# Engineering a nanobody against a putative quinol monooxygenase

The target is a putative quinol monooxygenase from Vagococcus sp.: MITLIAEDFIHPESIEIVKPIYTKLIDETRKESGCISYHLHQDLKQPGHFVFIEKWQDEQAIQNHVDSPHFKKLVPLIDKHIFQEAKYMRLSDF

The starting nanobody (VHH), numbered sequentially along its chain: EVQLVESGGGLVQPGGSLRLSCVGSGRFSFSFDVGWYRQAPGQEPEFLARISHPSFKRYADSVKGRFTISRDLAKSTVYLQMDYLKPEDTAVYYCNAESFYIGSEAWGQGTQVTVSS

Predicted structure:
């Protein structure tokens, strides 16, 4: 089991644009057999700072996710609104 | 497995321009950060530019204003536009792809750029 923390930094003026795109990404991602959980959170002090907390079965599941049609279609649409390099953490269970 | 192929190198006069291409295949995806490096004989590799997911760009001070990195997701290709080339830009240019999301890294074989006066 691999836990990912992925932080997106969205332009404040684009938050309402990306919300339905994020919603679709979440809905499709949760259908993936290797996806254990997939949750998006919004920073209470910085509304454009979105944080995914994701749990994946293994590294192959993560690879399948990034190769998926919904990832390839939806993530570039979100990417247009990012103003800062995303941050990632890869974590194992304790 | 990720595979990278560079192209677009060659001989160019000082002040000229070249556009390098790095084409990804195999397990390549846009979750990869892609960077350009160069190495002259007997020297350590020099970082030049990087485009990270989702589209953040960084440049070494030595090439800022002259080099531009870009990406075409449909073609799985990352470009390095090099303008105002100088003899000291002569080197083998390599692309590197790294995904922290899937824990993978690959290098291309390199393409020679020669700027002759």

Every structure and binding outcome here is a computer prediction based on a modeled interface, and none is measured.

## S52I, F100P and Y101W

Modeling S52I, F100P and Y101W against the target places this design below the starting nanobody. The changes replace a small polar CDR2 residue with a branched hydrophobe, and put a proline and a larger ring side by side in CDR3. Neither version has a reliable binding orientation, so contacts can't explain the drop, and the start remains the current lead.

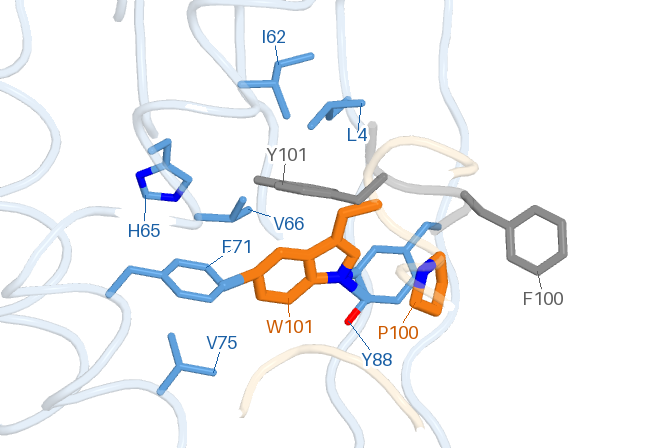
Y101W and F100P, with old side chains in gray, new ones in orange, and target residues including V66, F71 and Y88 in blue. Dashes in these pictures mark polar contacts in a single prediction; only those that persist from model to model count as bonds in the text.

## I102R

The change modeled here is I102R, and it appears to impair binding. A compact hydrophobe in CDR3 becomes long and positively charged. The position may prefer a nonpolar residue, but there is no dependable complex to check that against.

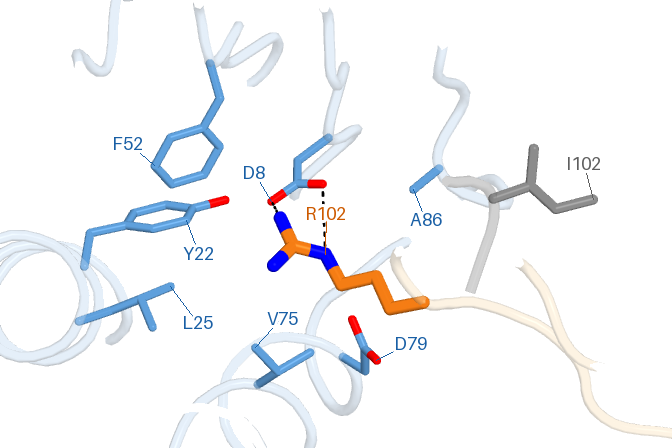
I102R, with the old binder laid onto the new pose, near target D8, Y22, F52 and D79.

## S52I and Y101W

With S52I and Y101W, predicted engagement of the target wanes. This is the first design minus its proline, so the two larger side chains are unfavorable as a pair even with the binder's F100 intact. The nanobody's placement stays uncertain.

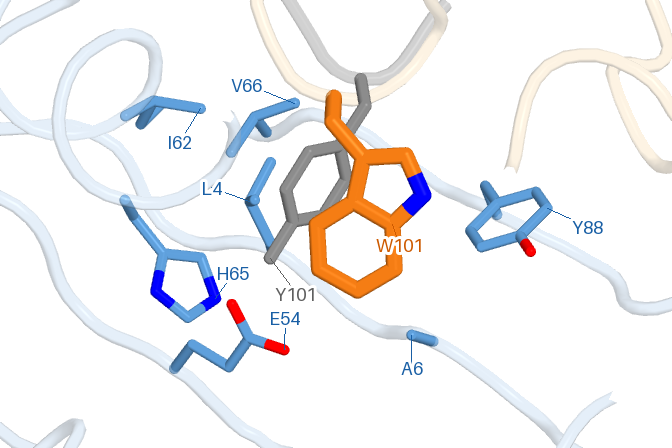
Y101W among target residues including L4, E54, I62 and Y88.

## S31F, S52T and Y101D

The prediction for S31F, S52T and Y101D ranks below the current lead. All three loops change: CDR1 gains a ring, CDR2 gains a methyl group, and CDR3 trades a ring for a carboxylate. Without a credible pose, none can be singled out.

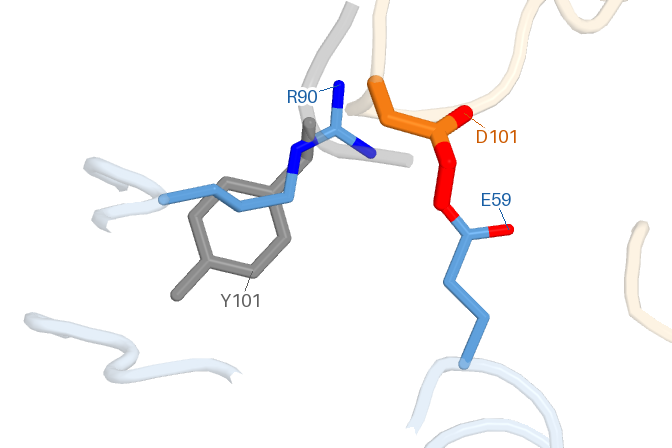
Y101D near target E59 and R90, with the old binder superposed on the new pose.

## G103P

Modeling G103P suggests that binding is essentially unaffected. Glycine allows the most backbone freedom and proline the least, yet restricting this spot in CDR3 leaves the binding mode unresolved. The change is not kept.

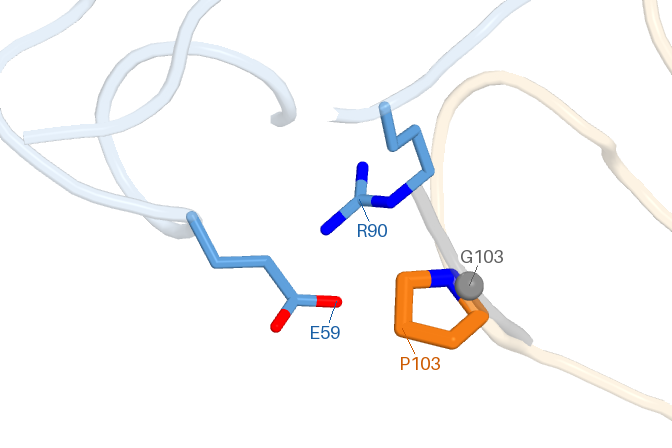
G103P beside target E59 and R90.

## F56D and G103Y

The F56D and G103Y design is expected to engage the target less well. CDR2 swaps an aromatic ring for a negative charge, while CDR3 gains bulk where it had no side chain. Again there are no trustworthy contacts to interpret, and the starting sequence stays in the lead.

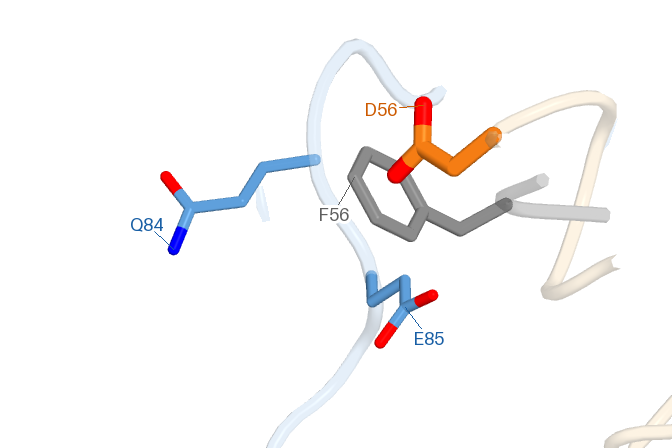
F56D beside target Q84 and E85.

## F30I and F100P

The calculation puts F30I with F100P above the current lead, and both are carried forward. The nanobody now adopts a pose clear enough to read. Its P100, in CDR3, rests against target Y88, while I30, in CDR1, has no consistent partner.

Proline rings sit well against aromatic side chains and stiffen a loop, which makes F100P a plausible contributor. It isn't isolated, though, and F30I could matter indirectly through the shape of CDR1.

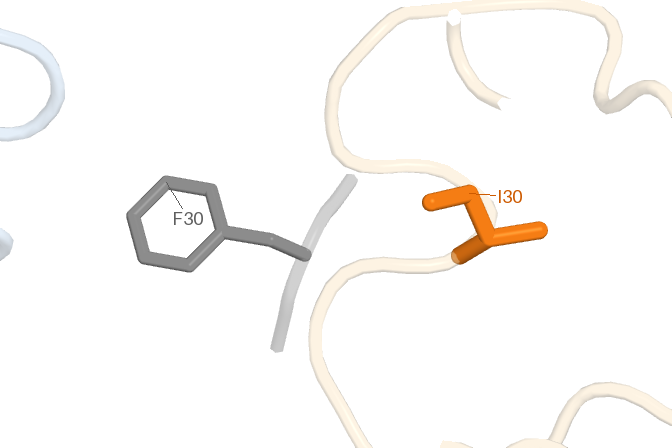
F30I, with the old binder laid onto the new pose and no target residue near enough to draw.

## Y101D

This design carries Y101D alone, and modeled binding suffers badly. In the lead, the binder's Y101 nestles among target L4, E54, I62, H65, V66 and Y88. It also hydrogen bonds to target E54 and, through its backbone, to R90.

With aspartate, the defined pose disappears. A short carboxylate probably can't fill this largely hydrophobic pocket, and it would bring a like charge toward target E54.

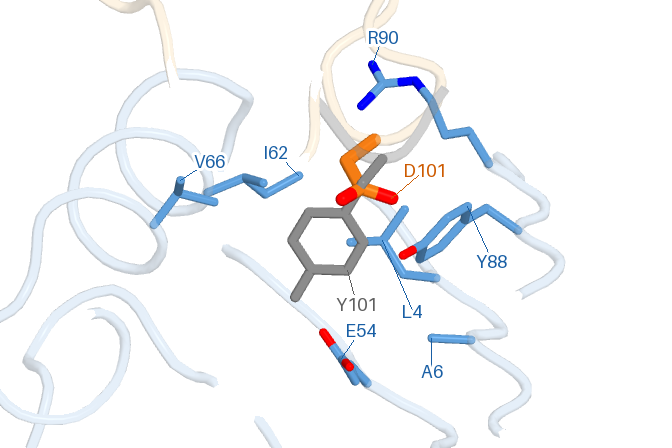
Y101D laid onto the earlier pose, with target residues including L4, E54, V66 and Y88.

## F28Y and Y101W

For F28Y with Y101W, predicted engagement falls sharply. The lead's F28, in CDR1, lies against target V66, F71 and K72, and its Y101 occupies the pocket. The variant has no reliable placement. The added hydroxyl at binder position 28 could be costly to bury, or the larger indole could fit poorly in this background.

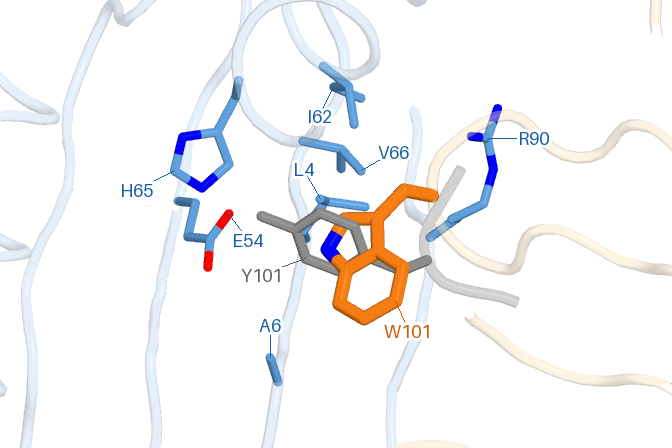
Y101W with target residues including E54, I62, H65 and V66.

## Y101W and G103E

The model ranks Y101W with G103E far below the current lead. The binder's G103 only grazes target R90, so a glutamate there might look like a route to a salt bridge. No convincing complex emerges, however. Either the lost glycine flexibility or the replaced tyrosine could be responsible.

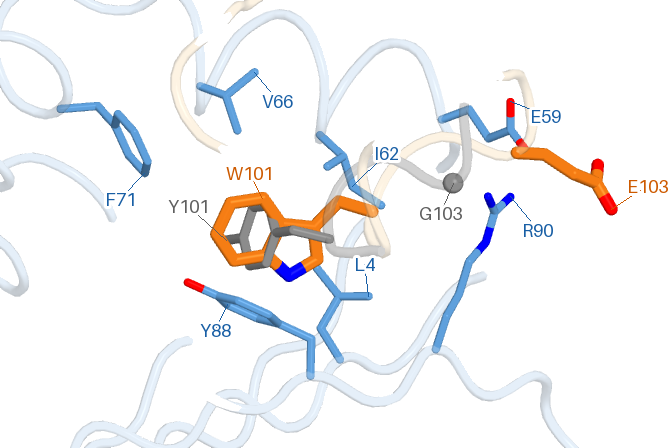
Y101W and G103E with target residues including E59, F71, Y88 and R90.

## I102L

Here the change is I102L, which appears to enhance binding in the model and becomes part of the lead. The binder's I102 touches target Q63 and V66 and makes a backbone hydrogen bond to R90. Leucine keeps all of these and also reaches target I62, although the binder's F28 loses touch with target V66.

The two side chains are isomers, so the gain likely comes from shape. Moving the branch one carbon outward seems to suit the face of this target helix.

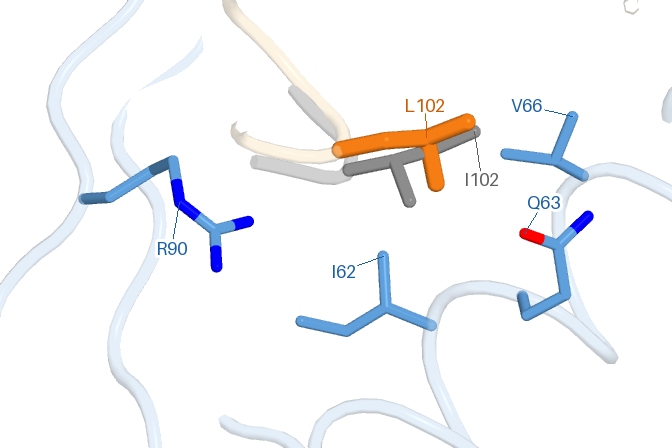
I102L against target I62, Q63, V66 and R90.

## S29T

Computed engagement by the S29T design drops steeply. The binder's S29, in CDR1, only brushes target V66, yet adding a methyl group leaves no dependable pose. So faint a contact doesn't explain the loss, though a beta-branched residue might disturb the loop's conformation.

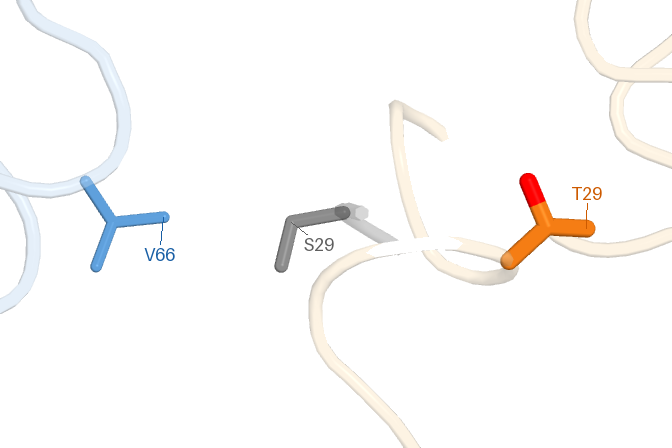
S29T laid onto the earlier pose, beside target V66.

## R58L, S99N and Y101W

Modeling R58L, S99N and Y101W together puts the design far behind the current lead. Neither R58 in CDR2 nor S99 in CDR3 holds a steady contact in the lead, and the variant can't be placed with confidence. Replacing the pocket tyrosine is the obvious suspect, but the other two changes could act through loop structure.

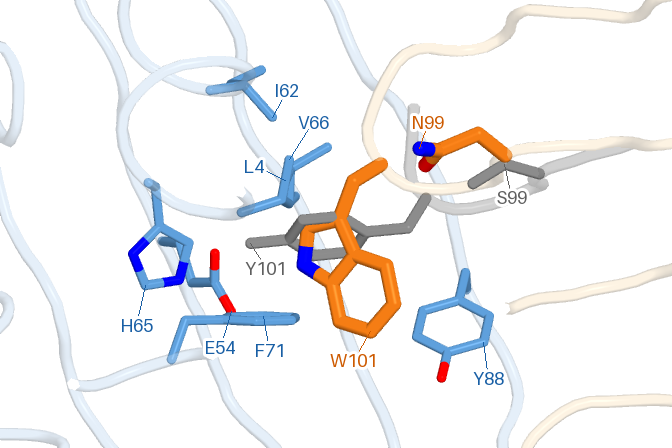
Y101W and S99N with target residues including L4, E54, F71 and Y88.

## P54V and F56S

The pair modeled next is P54V and F56S, both in CDR2, and it appears to impair binding severely. In the lead, P54 leans on target D79, and F56 lies along the target loop of I82, F83, Q84 and E85.

The variant loses its clear orientation. Serine can't cover the surface that a phenyl ring does, and removing proline may loosen CDR2, so either change could contribute.

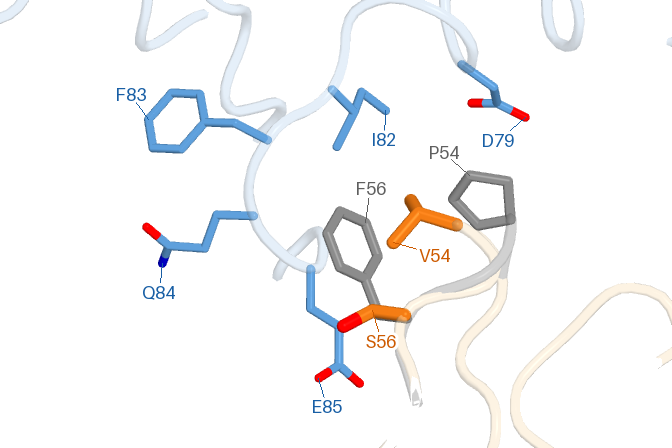
F56S and P54V laid onto the earlier pose, with target D79 and I82 through E85.

## H53S and S55T

With H53S and S55T, predicted engagement weakens greatly. The binder's H53 sits against target D79 and hydrogen bonds to it, whereas S53 merely skims target I82. T55 makes glancing contact with target D79, K80 and I82, where S55 had no regular partner. These light touches from CDR2 seem a poor exchange for a histidine that can reach the carboxylate.

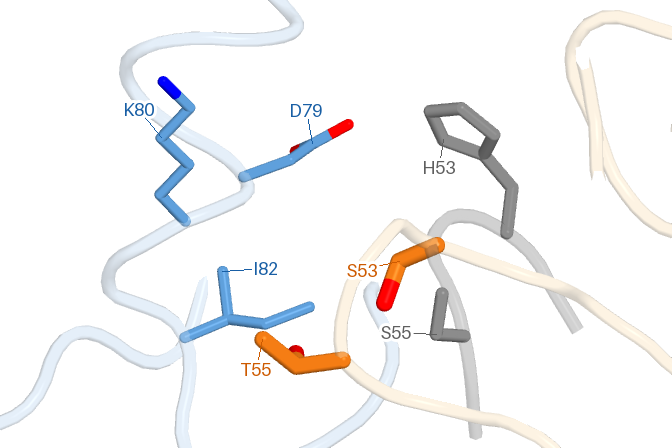
H53S and S55T near target D79, K80 and I82.

## R50Q, F56E and L102T

The prediction for R50Q, F56E and L102T lands far below the current lead, with no reliable pose. Glutamine can't keep the salt bridge from the binder's R50, in CDR2, to target E85. Glutamate replaces the F56 ring with a negative charge near that same acid. In CDR3, threonine offers less hydrophobic reach than L102 toward target I62, Q63 and V66. Each is a plausible cost, but their shares are unknown.

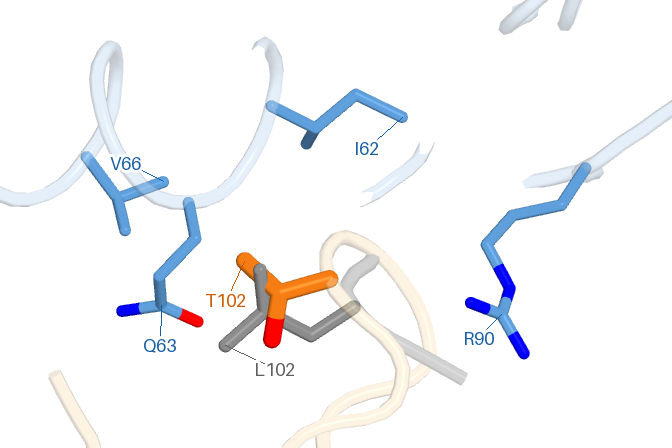
L102T with target I62, Q63, V66 and R90.

## R27L and D33R

This design combines R27L and D33R in CDR1, and modeled binding improves, making it the current lead. The binder's D33 sits close to target E85, an acid beside an acid. R33 removes that pairing and hydrogen bonds to the backbone of target A86.

Meanwhile, L27 gives up the contact R27 made with target Q63, and the binder's P54 comes away from target D79. Relief of charge repulsion is a reasonable explanation for the net gain, though D33R is never tested alone.

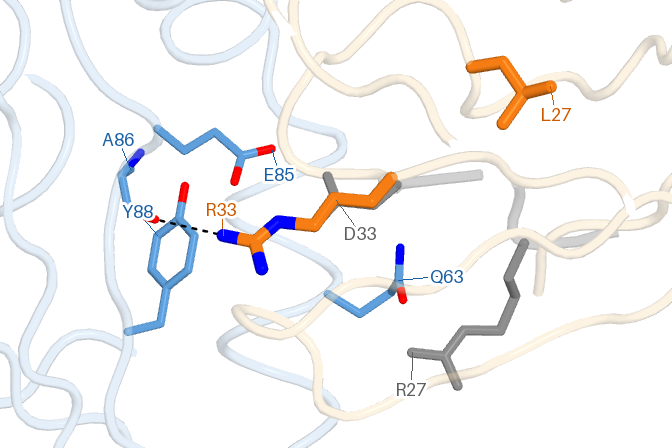
D33R and R27L with target Q63, E85, A86 and Y88.

## S52I, S99N and Y101W

With S52I, S99N and Y101W, predicted engagement strengthens, and all three join the lead. The binder's I52 loses serine's hydrogen bond to target E85 but still touches that residue and adds I82. N99, like S99, has no steady partner.

W101 keeps contact with target V66 and Y88 and the backbone bond to R90, while trading L4, E54, I62 and H65 for F71. The pose shifts too: the binder's I30 now meets target F71 and V75, and its S31 meets target V66 as L102 leaves it.

Every earlier design containing Y101W ranks below its lead, including those with S52I or S99N. Tryptophan's value therefore seems to depend on the surrounding sequence, perhaps on whether that sequence permits this shifted pose.

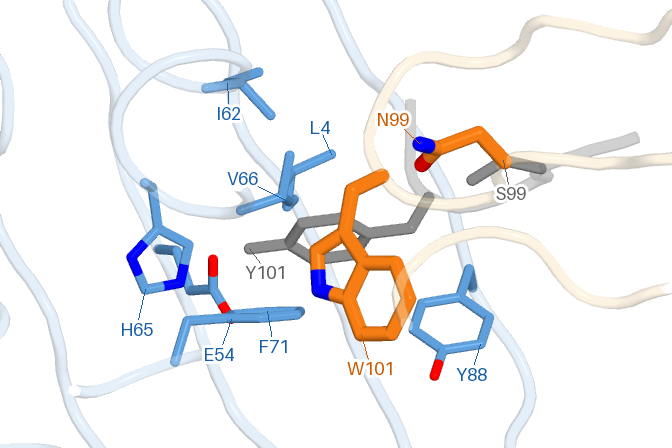
Y101W and S99N among target residues including E54, V66, F71 and Y88.

## R58K and W101Y

Modeling R58K with W101Y places the design below the current lead, so neither is kept. The binder's K58 makes only a marginal contact with target E85, where R58 had nothing steady. Y101 recovers its old pocket and its hydrogen bond to target E54. The binder's R33 pairs with target E85 and the A86 backbone, and its L102 returns to target V66.

In exchange, CDR1 loses the contacts of I30 with target F71 and V75, and of S31 with V66. That packing may be worth more than the regained polar bonds, although a cost from R58K can't be excluded.

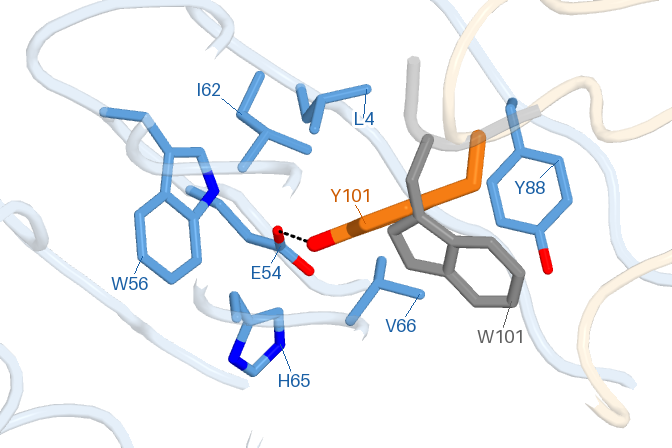
W101Y among target residues including L4, E54, W56 and Y88.

## What this target wants from a binder

The best design carries R27L, F30I, D33R, S52I, S99N, F100P, Y101W and I102L. Its predicted binding is far better than the start's, and its interface is modeled with moderate confidence.

Its sequence is: EVQLVESGGGLVQPGGSLRLSCVGSGLFSISFRVGWYRQAPGQEPEFLARIIHPSFKRYADSVKGRFTISRDLAKSTVYLQMDYLKPEDTAVYYCNAENPWLGSEAWGQGTQVTVSS

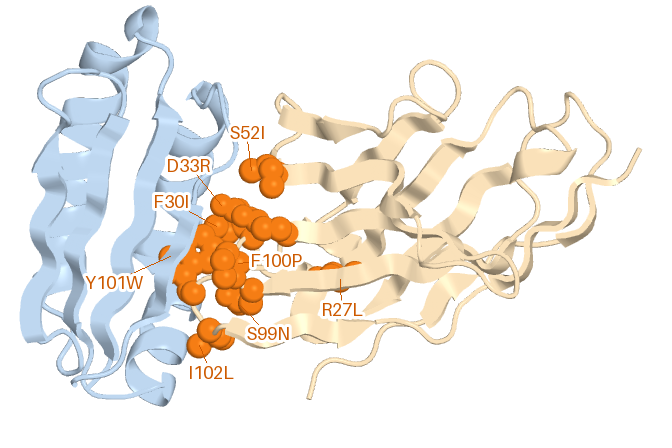
The whole final complex, with the target in pale blue, the binder in pale orange, and side chains that differ from the start as orange spheres.

The predictions favor a hydrophobic CDR3: proline at 100 against target Y88, a large aromatic at 101, and leucine at 102 against target I62 and Q63. The backbones of 101 and 102 both hydrogen bond to target R90. Tyrosine suits 101 in the earlier pose, while tryptophan is favored in the shifted one, where the binder's I30 covers target F71, V75 and P76, and its S31 touches V66 and F71.

Around the target's acidic D79 and E85, the predictions favor positive charge with packing alongside. The binder's R33 ends up in a salt bridge with target D79 and a hydrogen bond with Y88, and its R50 pairs with target E85. Its H53 rests on target D79 and K80, while the hydrophobic I52 and F56 cover the target loop from I82 to E85.

The predictions argue against aspartate at binder position 101 and threonine at 29. Less directly, since these come in combinations, they disfavor acids at 33 or 56, serine at 53 or 56, and losing the charge at 50. They also suggest judging tryptophan at 101 together with its neighbors, since it appears both in steep losses and in the best design.